# Substitutions in a nanobody designed against a Kutzneria PASTA domain-containing protein

The target is a PASTA domain-containing protein from Kutzneria sp., and the sequence used may represent one domain of it.

Target sequence: MPDLVGKTVWDADNAVPFGTRLLLVDGTGAHRKVVWPGSWQVCKQDPAAGTPLTSATAVTLTVVKLEEKC

Starting nanobody sequence: QVQLQESGGGLVQAGGSLRLSCAASGQTDNIIAMGWFRQAPGKEREFVALIMLGSGRTYYADSVQGRFTISRDNAETTVYLQMNSLKPEDTAVYYCAAEALVSPGSREVEYYWGQGTQVTVSS

The predicted pose of the binder on its target:
């Protein structure tokens, strides 16, 4: 599992292995739709960096907009 | 610069299907995502569907999940919206949109919009 914290959603999406399920969650709790991948950054990831990925592994990213603080 | 051209809109009866197309031209190398938004009269523009051009991952508004499918052409910067099981509330102008990096490696992005195509669903 790569270290995705601090990346944009676009960069994080490119770093995740092909075919891996990727789930995006608004880290502010406002339940906003995460639409544009260049406008959001990763605050938290699950699984943690270094975790082995299988075909069944789902990656969840907690994200905020670039102007927001984690 | 990027230009977006929508096509495929029209009048269809409820329960019917339409397929929208959006062709991107110009400096398409830096486009990272393309998608569809819609605006009904008297309402704000709302998100419909998006595809990430790197991975091909797709995302949908809850109101269209399971009925609409966004896809892309492998060889061209063209995206499609297959709209099935259409309802009168799907009536709107549908806009193609793109997010592009200002330059390779930049964190700055620009947004491009098409002129829109009318979809009318009659009961």
């Amino acid at each position: 599992m790569p270290d995705l914290v601090g990346k944009t959603v676009w960069d994080a999406d490119n770093a995740v292995p092909f075919g891996t399920r990727l789930l995006l969650v608004d880290g502010t709790g406002a339940h906003r739709k995460v639409v544009w991948p260049g406008s959001w950054q990763v605050c938290k990831q699950d699984p943690a960096a270094g975790t082995p990925l299988t075909s069944a592994t789902a990656v969840t990213l907690t994200v905020v907009k670039l102007e927001e603080k984690c | 610069q990027v230009q977006l051209q929508e096509s495929g809109g029209g009048l269809v009866q409820a329960g019917g299907s339409l397929r929208l197309s959006c062709a991107a031209s110009g400096q398409t190398d830096n486009i990272i995502a393309m998608g569809w938004f819609r605006q009904a009269p008297g309402k704000e523009r709302e998100f419909v569907a998006l595809i990430m051009l790197g991975s091909g991952r797709t995302y949908y508004a809850d109101s269209v999940q399971g009925r609409f499918t966004i896809s892309r052409d492998n060889a061209e910067t063209t995206v499609y919206l297959q709209m099935n099981s259409l309802k009168p509330e799907d009536t709107a102008v549908y806009y193609c949109a793109a997010e592009a990096l200002v330059s390779p490696g930049s964190r700055e992005v620009e947004y491009y919009w098409g002129q829109g195509t009318q979809v009318t669903v009659s009961s």

All structures and binding outcomes here are predictions from a computer model's assessment of the interface, not measurements.

1. The mutant M52Y/L53S, in the nanobody's CDR2, has far stronger predicted binding than the starting design. Y52 keeps the methionine's contacts with target D13 and P37 and also reaches target V9, while S53 settles against target W10, which the leucine only grazed. Elsewhere, binder I32 gains target P37 and binder V109 loses target G38. The aromatic ring may cover more surface while the small serine allows a closer approach, but their contributions are not separated here. This mutant becomes the incumbent, the design on which further substitutions are made.

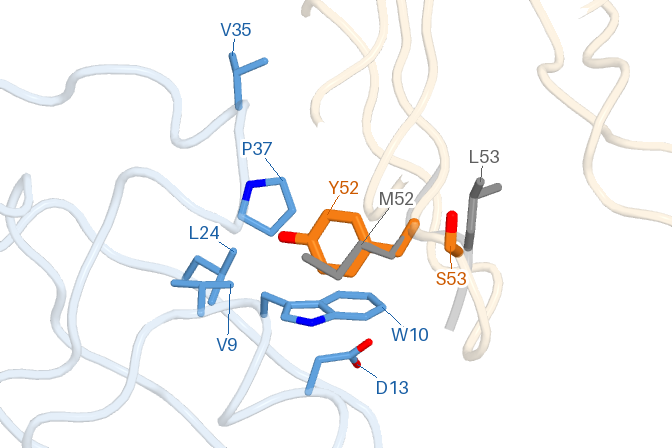
M52Y/L53S with target V9, W10, D13 and P37, showing old side chains in gray, new ones in orange and target residues in blue. Each close-up shows one of several predicted models, with close polar atoms joined by dashes; the description keeps to bonds found in a majority of the models.

2. With D29S in CDR1, predicted binding is essentially unchanged. Neither aspartate nor serine makes a lasting contact with the target, so removing the charge appears to matter little. The incumbent stays.

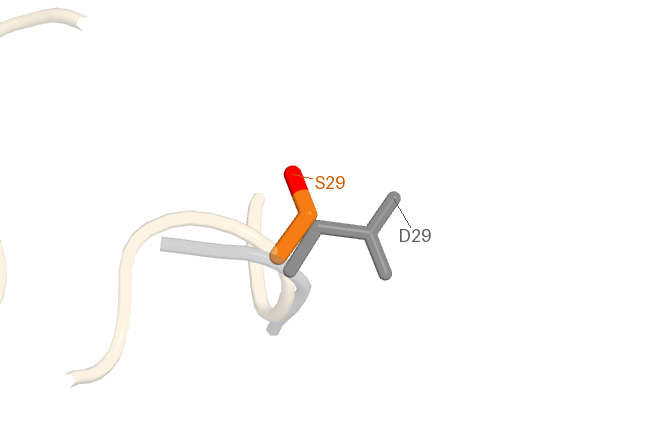
D29S, with no target residue near enough to be drawn.

3. I32F, also in CDR1, leaves predicted binding about the same. The phenylalanine still lies against target W10 but exchanges target P37 for G38. Binder F47 and L50 lose target V35, with F47 moving to target V34, while binder Y52 gains a hydrogen bond to the V35 backbone and binder V109 regains target G38. These gains and losses may cancel, and I32 is retained.

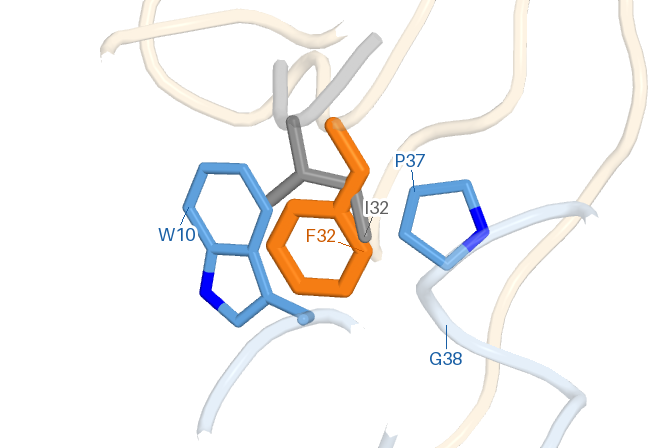
I32F with target W10, P37 and G38.

4. Predicted binding is weaker for the CDR2 mutant S53I. Serine rests against target W10, whereas isoleucine hardly meets it, much like the original leucine. This single substitution suggests that a bulky aliphatic side chain fits poorly beside the tryptophan, however attractive a hydrophobic pairing might seem. The incumbent keeps S53.

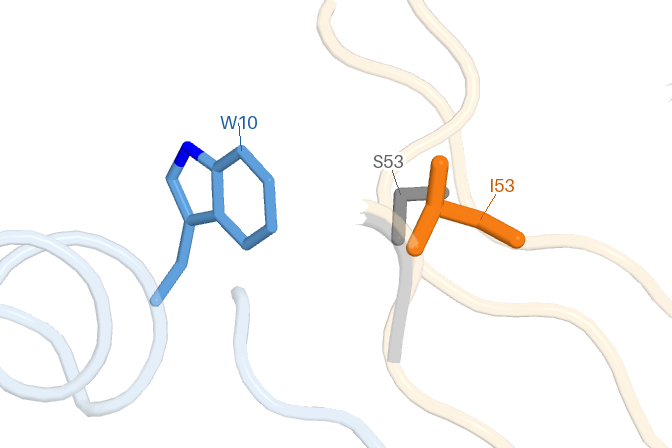
S53I with target W10.

5. Y111H, in CDR3, makes predicted binding stronger. Histidine preserves the contact with target W36 but gives up the tyrosine's hydrogen bond to target S39. Meanwhile, binder Y59 gains a hydrogen bond to the backbone of target L22, and binder V109 meets target G38. The smaller ring may let the nanobody seat itself better, outweighing the lost bond. This mutant is the new incumbent.

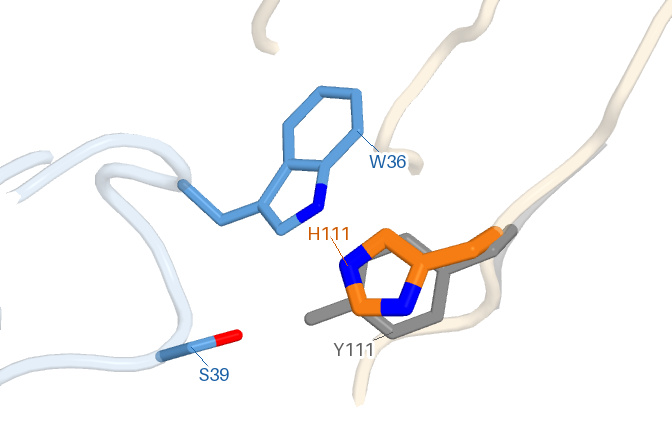
Y111H with target W36 and S39.

6. The pair N30S/S103D, in CDR1 and CDR3 respectively, makes no appreciable difference to predicted binding. Neither position engages the target consistently before or after substitution, so the new carboxylate apparently finds nothing to attract or repel. The incumbent is unchanged.

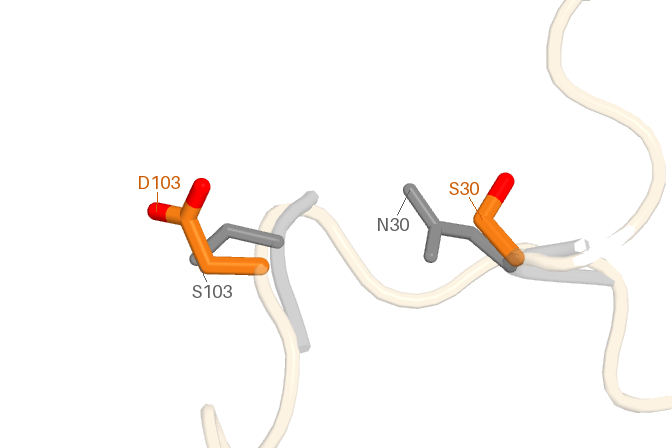
N30S/S103D, with no target residue close enough to show.

7. For T28I in CDR1, predicted binding is level with that of the incumbent. Isoleucine, like the threonine it replaces, has no stable contact with the target, and its added hydrophobic surface presumably goes unused. The substitution is not kept.

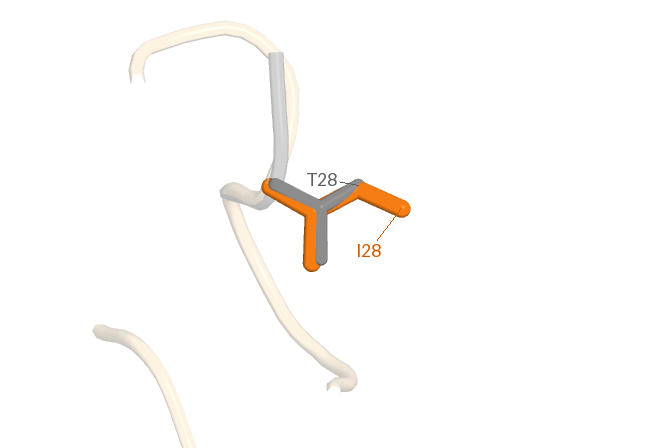
T28I, with no target residue within drawing range.

8. N30S/Y59G, spanning CDR1 and CDR2, gives stronger predicted binding. Position 30 still has no persistent target contact. Glycine at 59 loses both the tyrosine's packing against target L24 and its hydrogen bond to the backbone of target L22, and binder I32 loses target P37. These losses do not explain the improvement. Y59G is the likelier cause, since N30S was part of the neutral mutant 6, but neither is tested alone. Both pass into the new incumbent.

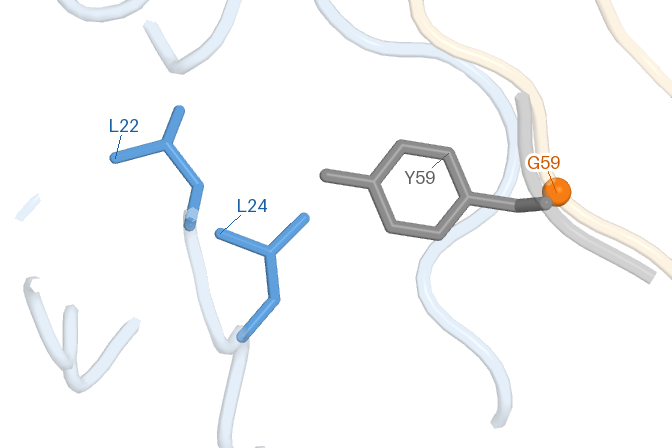
Y59G with target L22 and L24.

9. Combining CDR2 and CDR3 substitutions in S55T/A98I makes predicted binding weaker. T55 keeps the serine's hydrogen bond to target D13 and, along with binder R57, adds packing against that residue. Position 98 only brushes target W36 as either alanine or isoleucine. Binder R107, however, loses its hydrogen bond to the backbone of target G6. Either β-branched side chain could be shifting the loops, and neither is adopted.

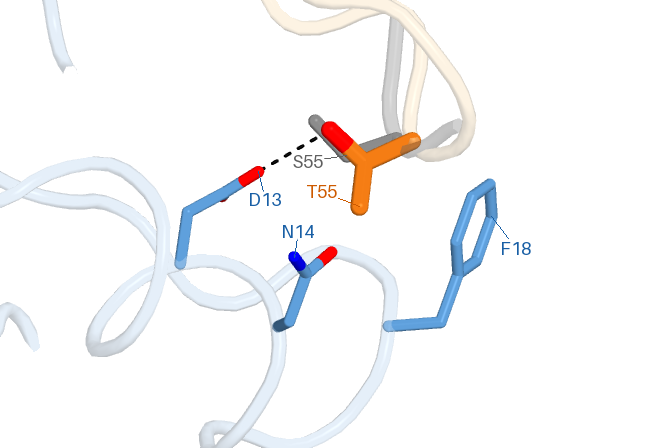
S55T with target D13, N14 and F18.

10. Predicted binding is far weaker with S55E/H111K, again in CDR2 and CDR3. Where serine formed a hydrogen bond to target D13, glutamate puts a second negative charge close by, although it also touches target F18 and bonds to the backbone of target G19. K111 stays against target W36 and adds a hydrogen bond to target S39. Charge repulsion is a plausible cause, but losing the ring at 111 may contribute. The incumbent stands.

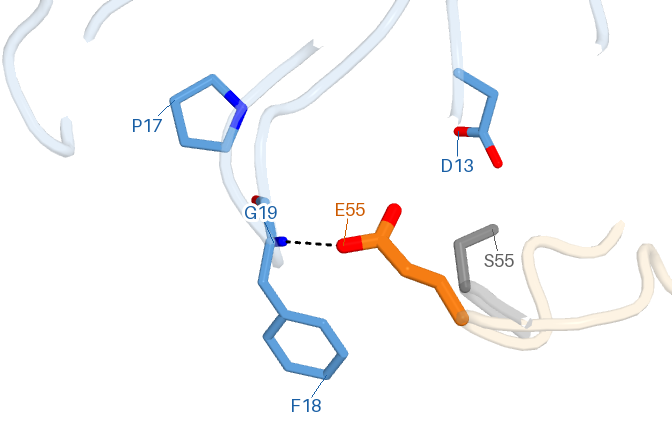
S55E with target D13, P17, F18 and G19.

11. The mutant R57Y/E99Q, altered in CDR2 and CDR3, shows weaker predicted binding. Y57 lies against target L22 and L24 but lacks the arginine's salt bridge to target D13 and its hydrogen bond to the backbone of target T20. Q99 retains the contact with target W36 and the hydrogen bonds to target G38 and S39, losing only its packing against G38. Among several other shifts, binder L50 loses target W36 and binder S53 loses target W10. The missing salt bridge is a reasonable suspect, though it is not isolated, and both substitutions are dropped.

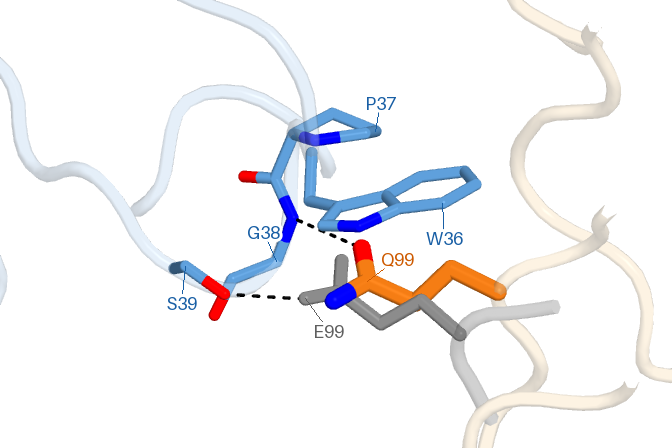
E99Q with target W36, P37, G38 and S39.

12. With I32V/S53L, in CDR1 and CDR2, predicted binding is weaker. Valine maintains the isoleucine's contact with target W10, but leucine at 53 once more only skims that tryptophan. A new hydrogen bond from binder R107 to target Q41 evidently does not compensate. The result agrees with the preference for serine in mutant 4, although the shorter V32 may carry its own cost. The incumbent remains.

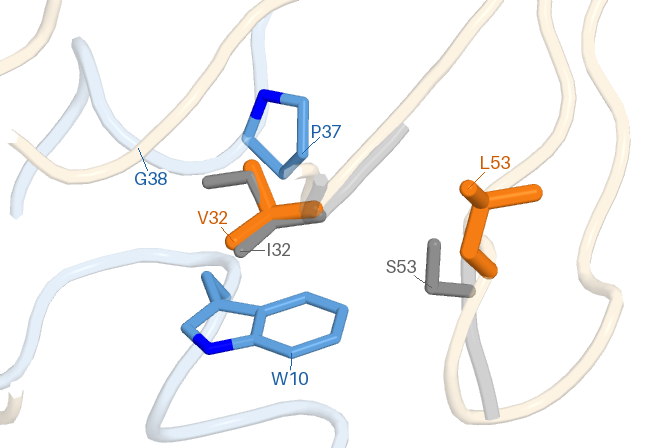
I32V/S53L with target W10, P37 and G38.

13. Substituting R57N/H111E in CDR2 and CDR3 leads to much weaker predicted binding. The short, neutral asparagine forms a hydrogen bond to target D13 in place of the salt bridge and no longer reaches target T20 or L22. E111 keeps contact with target W36 and adds a hydrogen bond to it, while binder S53 loses target W10. The penalty could come from losing arginine's charge and reach, from setting a carboxylate against a largely nonpolar ring, or from both. Neither substitution is retained.

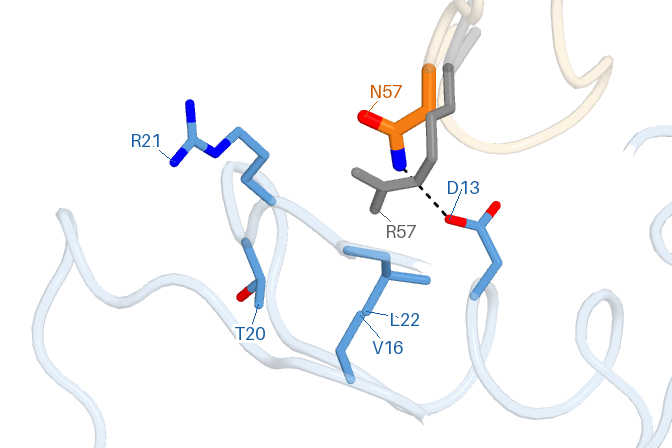
R57N with target D13, V16, T20, R21 and L22.

14. A33S/V109I, in CDR1 and CDR3, yields weaker predicted binding. Alanine at 33 touches target W36 and P37, whereas serine keeps only P37. Valine at 109 sits against target G38, whereas isoleucine makes only glancing contact with target G38 and S39. Each side chain grows by just one heavy atom, which suggests a close fit at one or both sites. The incumbent keeps A33 and V109.

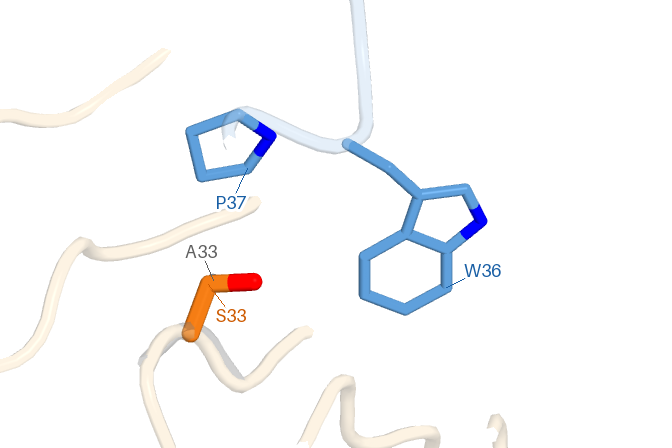
A33S with target W36 and P37.

15. For the double CDR3 mutant E99F/R107N, predicted binding is far weaker. In the incumbent, E99 lies against target W36 and G38 and forms hydrogen bonds to the G38 backbone and target S39, while R107 bonds to the backbone of target G6. The mutant cannot be placed reliably on the target, so its contacts are unknown. A phenylalanine side chain cannot supply the glutamate's hydrogen bonds, and asparagine may be too short to replace arginine, but these are chemical inferences only. The mutant is set aside.

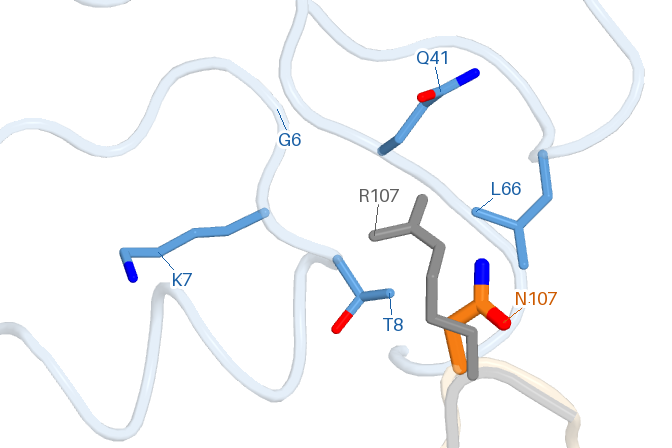
R107N, laid onto the earlier design's pose, with target G6, K7, T8, Q41 and L66.

16. Y52I/V109Y, in CDR2 and CDR3, makes predicted binding much weaker. I52 keeps target P37 and gains target W10, but gives up the tyrosine's contacts with target V9 and D13. Y109 lies against target S39 and L66 instead of G38, and binder I32 regains target P37. Isoleucine may cover the target's helical surface less well than a broad ring, and tyrosine may be too large for the valine's site. The incumbent is retained.

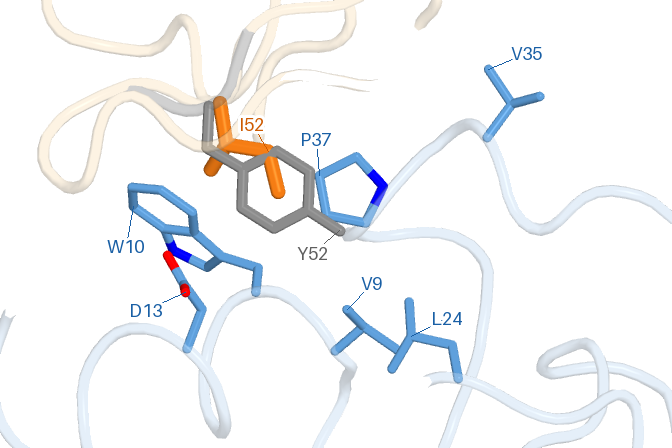
Y52I with target V9, W10, D13 and P37.

17. Predicted binding is weaker for R57K/A97E, in CDR2 and CDR3. Lysine preserves the salt bridge to target D13, the hydrogen bond to the target T20 backbone and the contact with target L22, and it adds packing against D13. E97, like alanine, touches target W36. No lost contact accounts for the result. Burying a charge beside the tryptophan may be costly, although an effect of the lysine cannot be excluded. Neither substitution is carried forward.

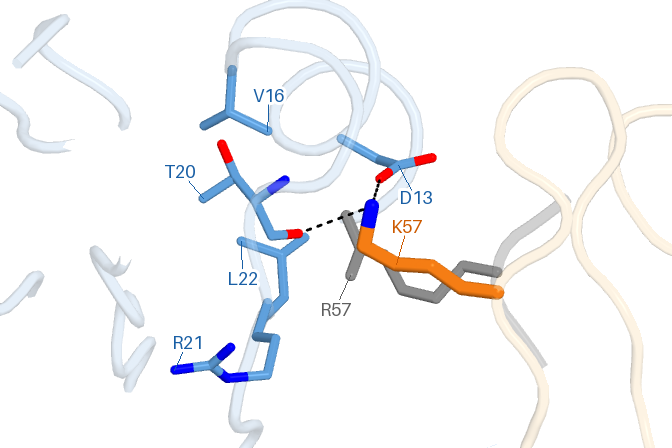
R57K with target D13, V16, T20, R21 and L22.

The best design overall is mutant 8, which carries N30S/M52Y/L53S/Y59G/Y111H. Its predicted binding is far stronger than that of the starting nanobody, and its interface is modelled with confidence.

Final nanobody sequence: QVQLQESGGGLVQAGGSLRLSCAASGQTDSIIAMGWFRQAPGKEREFVALIYSGSGRTGYADSVQGRFTISRDNAETTVYLQMNSLKPEDTAVYYCAAEALVSPGSREVEHYWGQGTQVTVSS

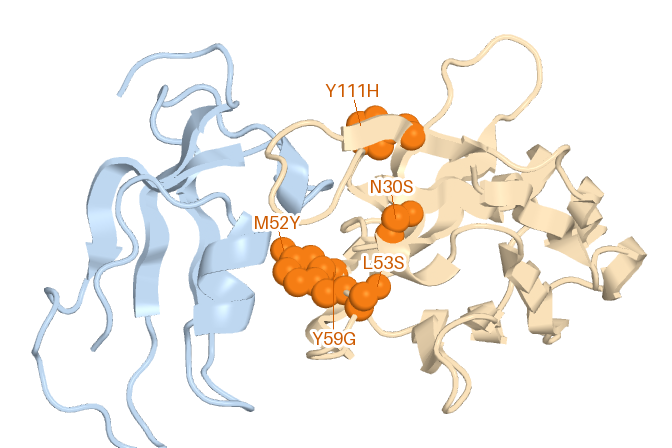
The whole final complex, with the target in pale blue, the binder in pale orange and side chains that differ from the start as orange spheres.

The predictions favor a binder that fits closely around target W10 and W36 and complements the charge of target D13. In CDR2, they favor a broad aromatic side chain at 52 across target V9, D13 and P37, and a small one at 53 that joins binder I32 against target W10. Target D13 appears best served by a small, neutral hydrogen-bond donor at binder 55 and a long, positive side chain at binder 57. Target W36 is enclosed by binder A33, L50, A97, E99, H111 and framework F37, with histidine preferred to tyrosine at 111. Alongside, binder E99 supplies hydrogen bonds to target G38 and S39, the compact binder V109 rests on G38, and binder R107 reaches the backbone of target G6.

The predictions disfavor bulky aliphatic side chains at binder 53. Less certainly, because the evidence comes from paired substitutions, they disfavor negative charge at binder 55, 97 or 111, larger side chains at 33 or 109, and replacement of Y52, R57 or E99. The substitutions tried at binder 28, 29, 30 and 103 show no clear effect of their own, and position 59 can do without a side chain, so a design with more contacts is not necessarily one with stronger predicted binding.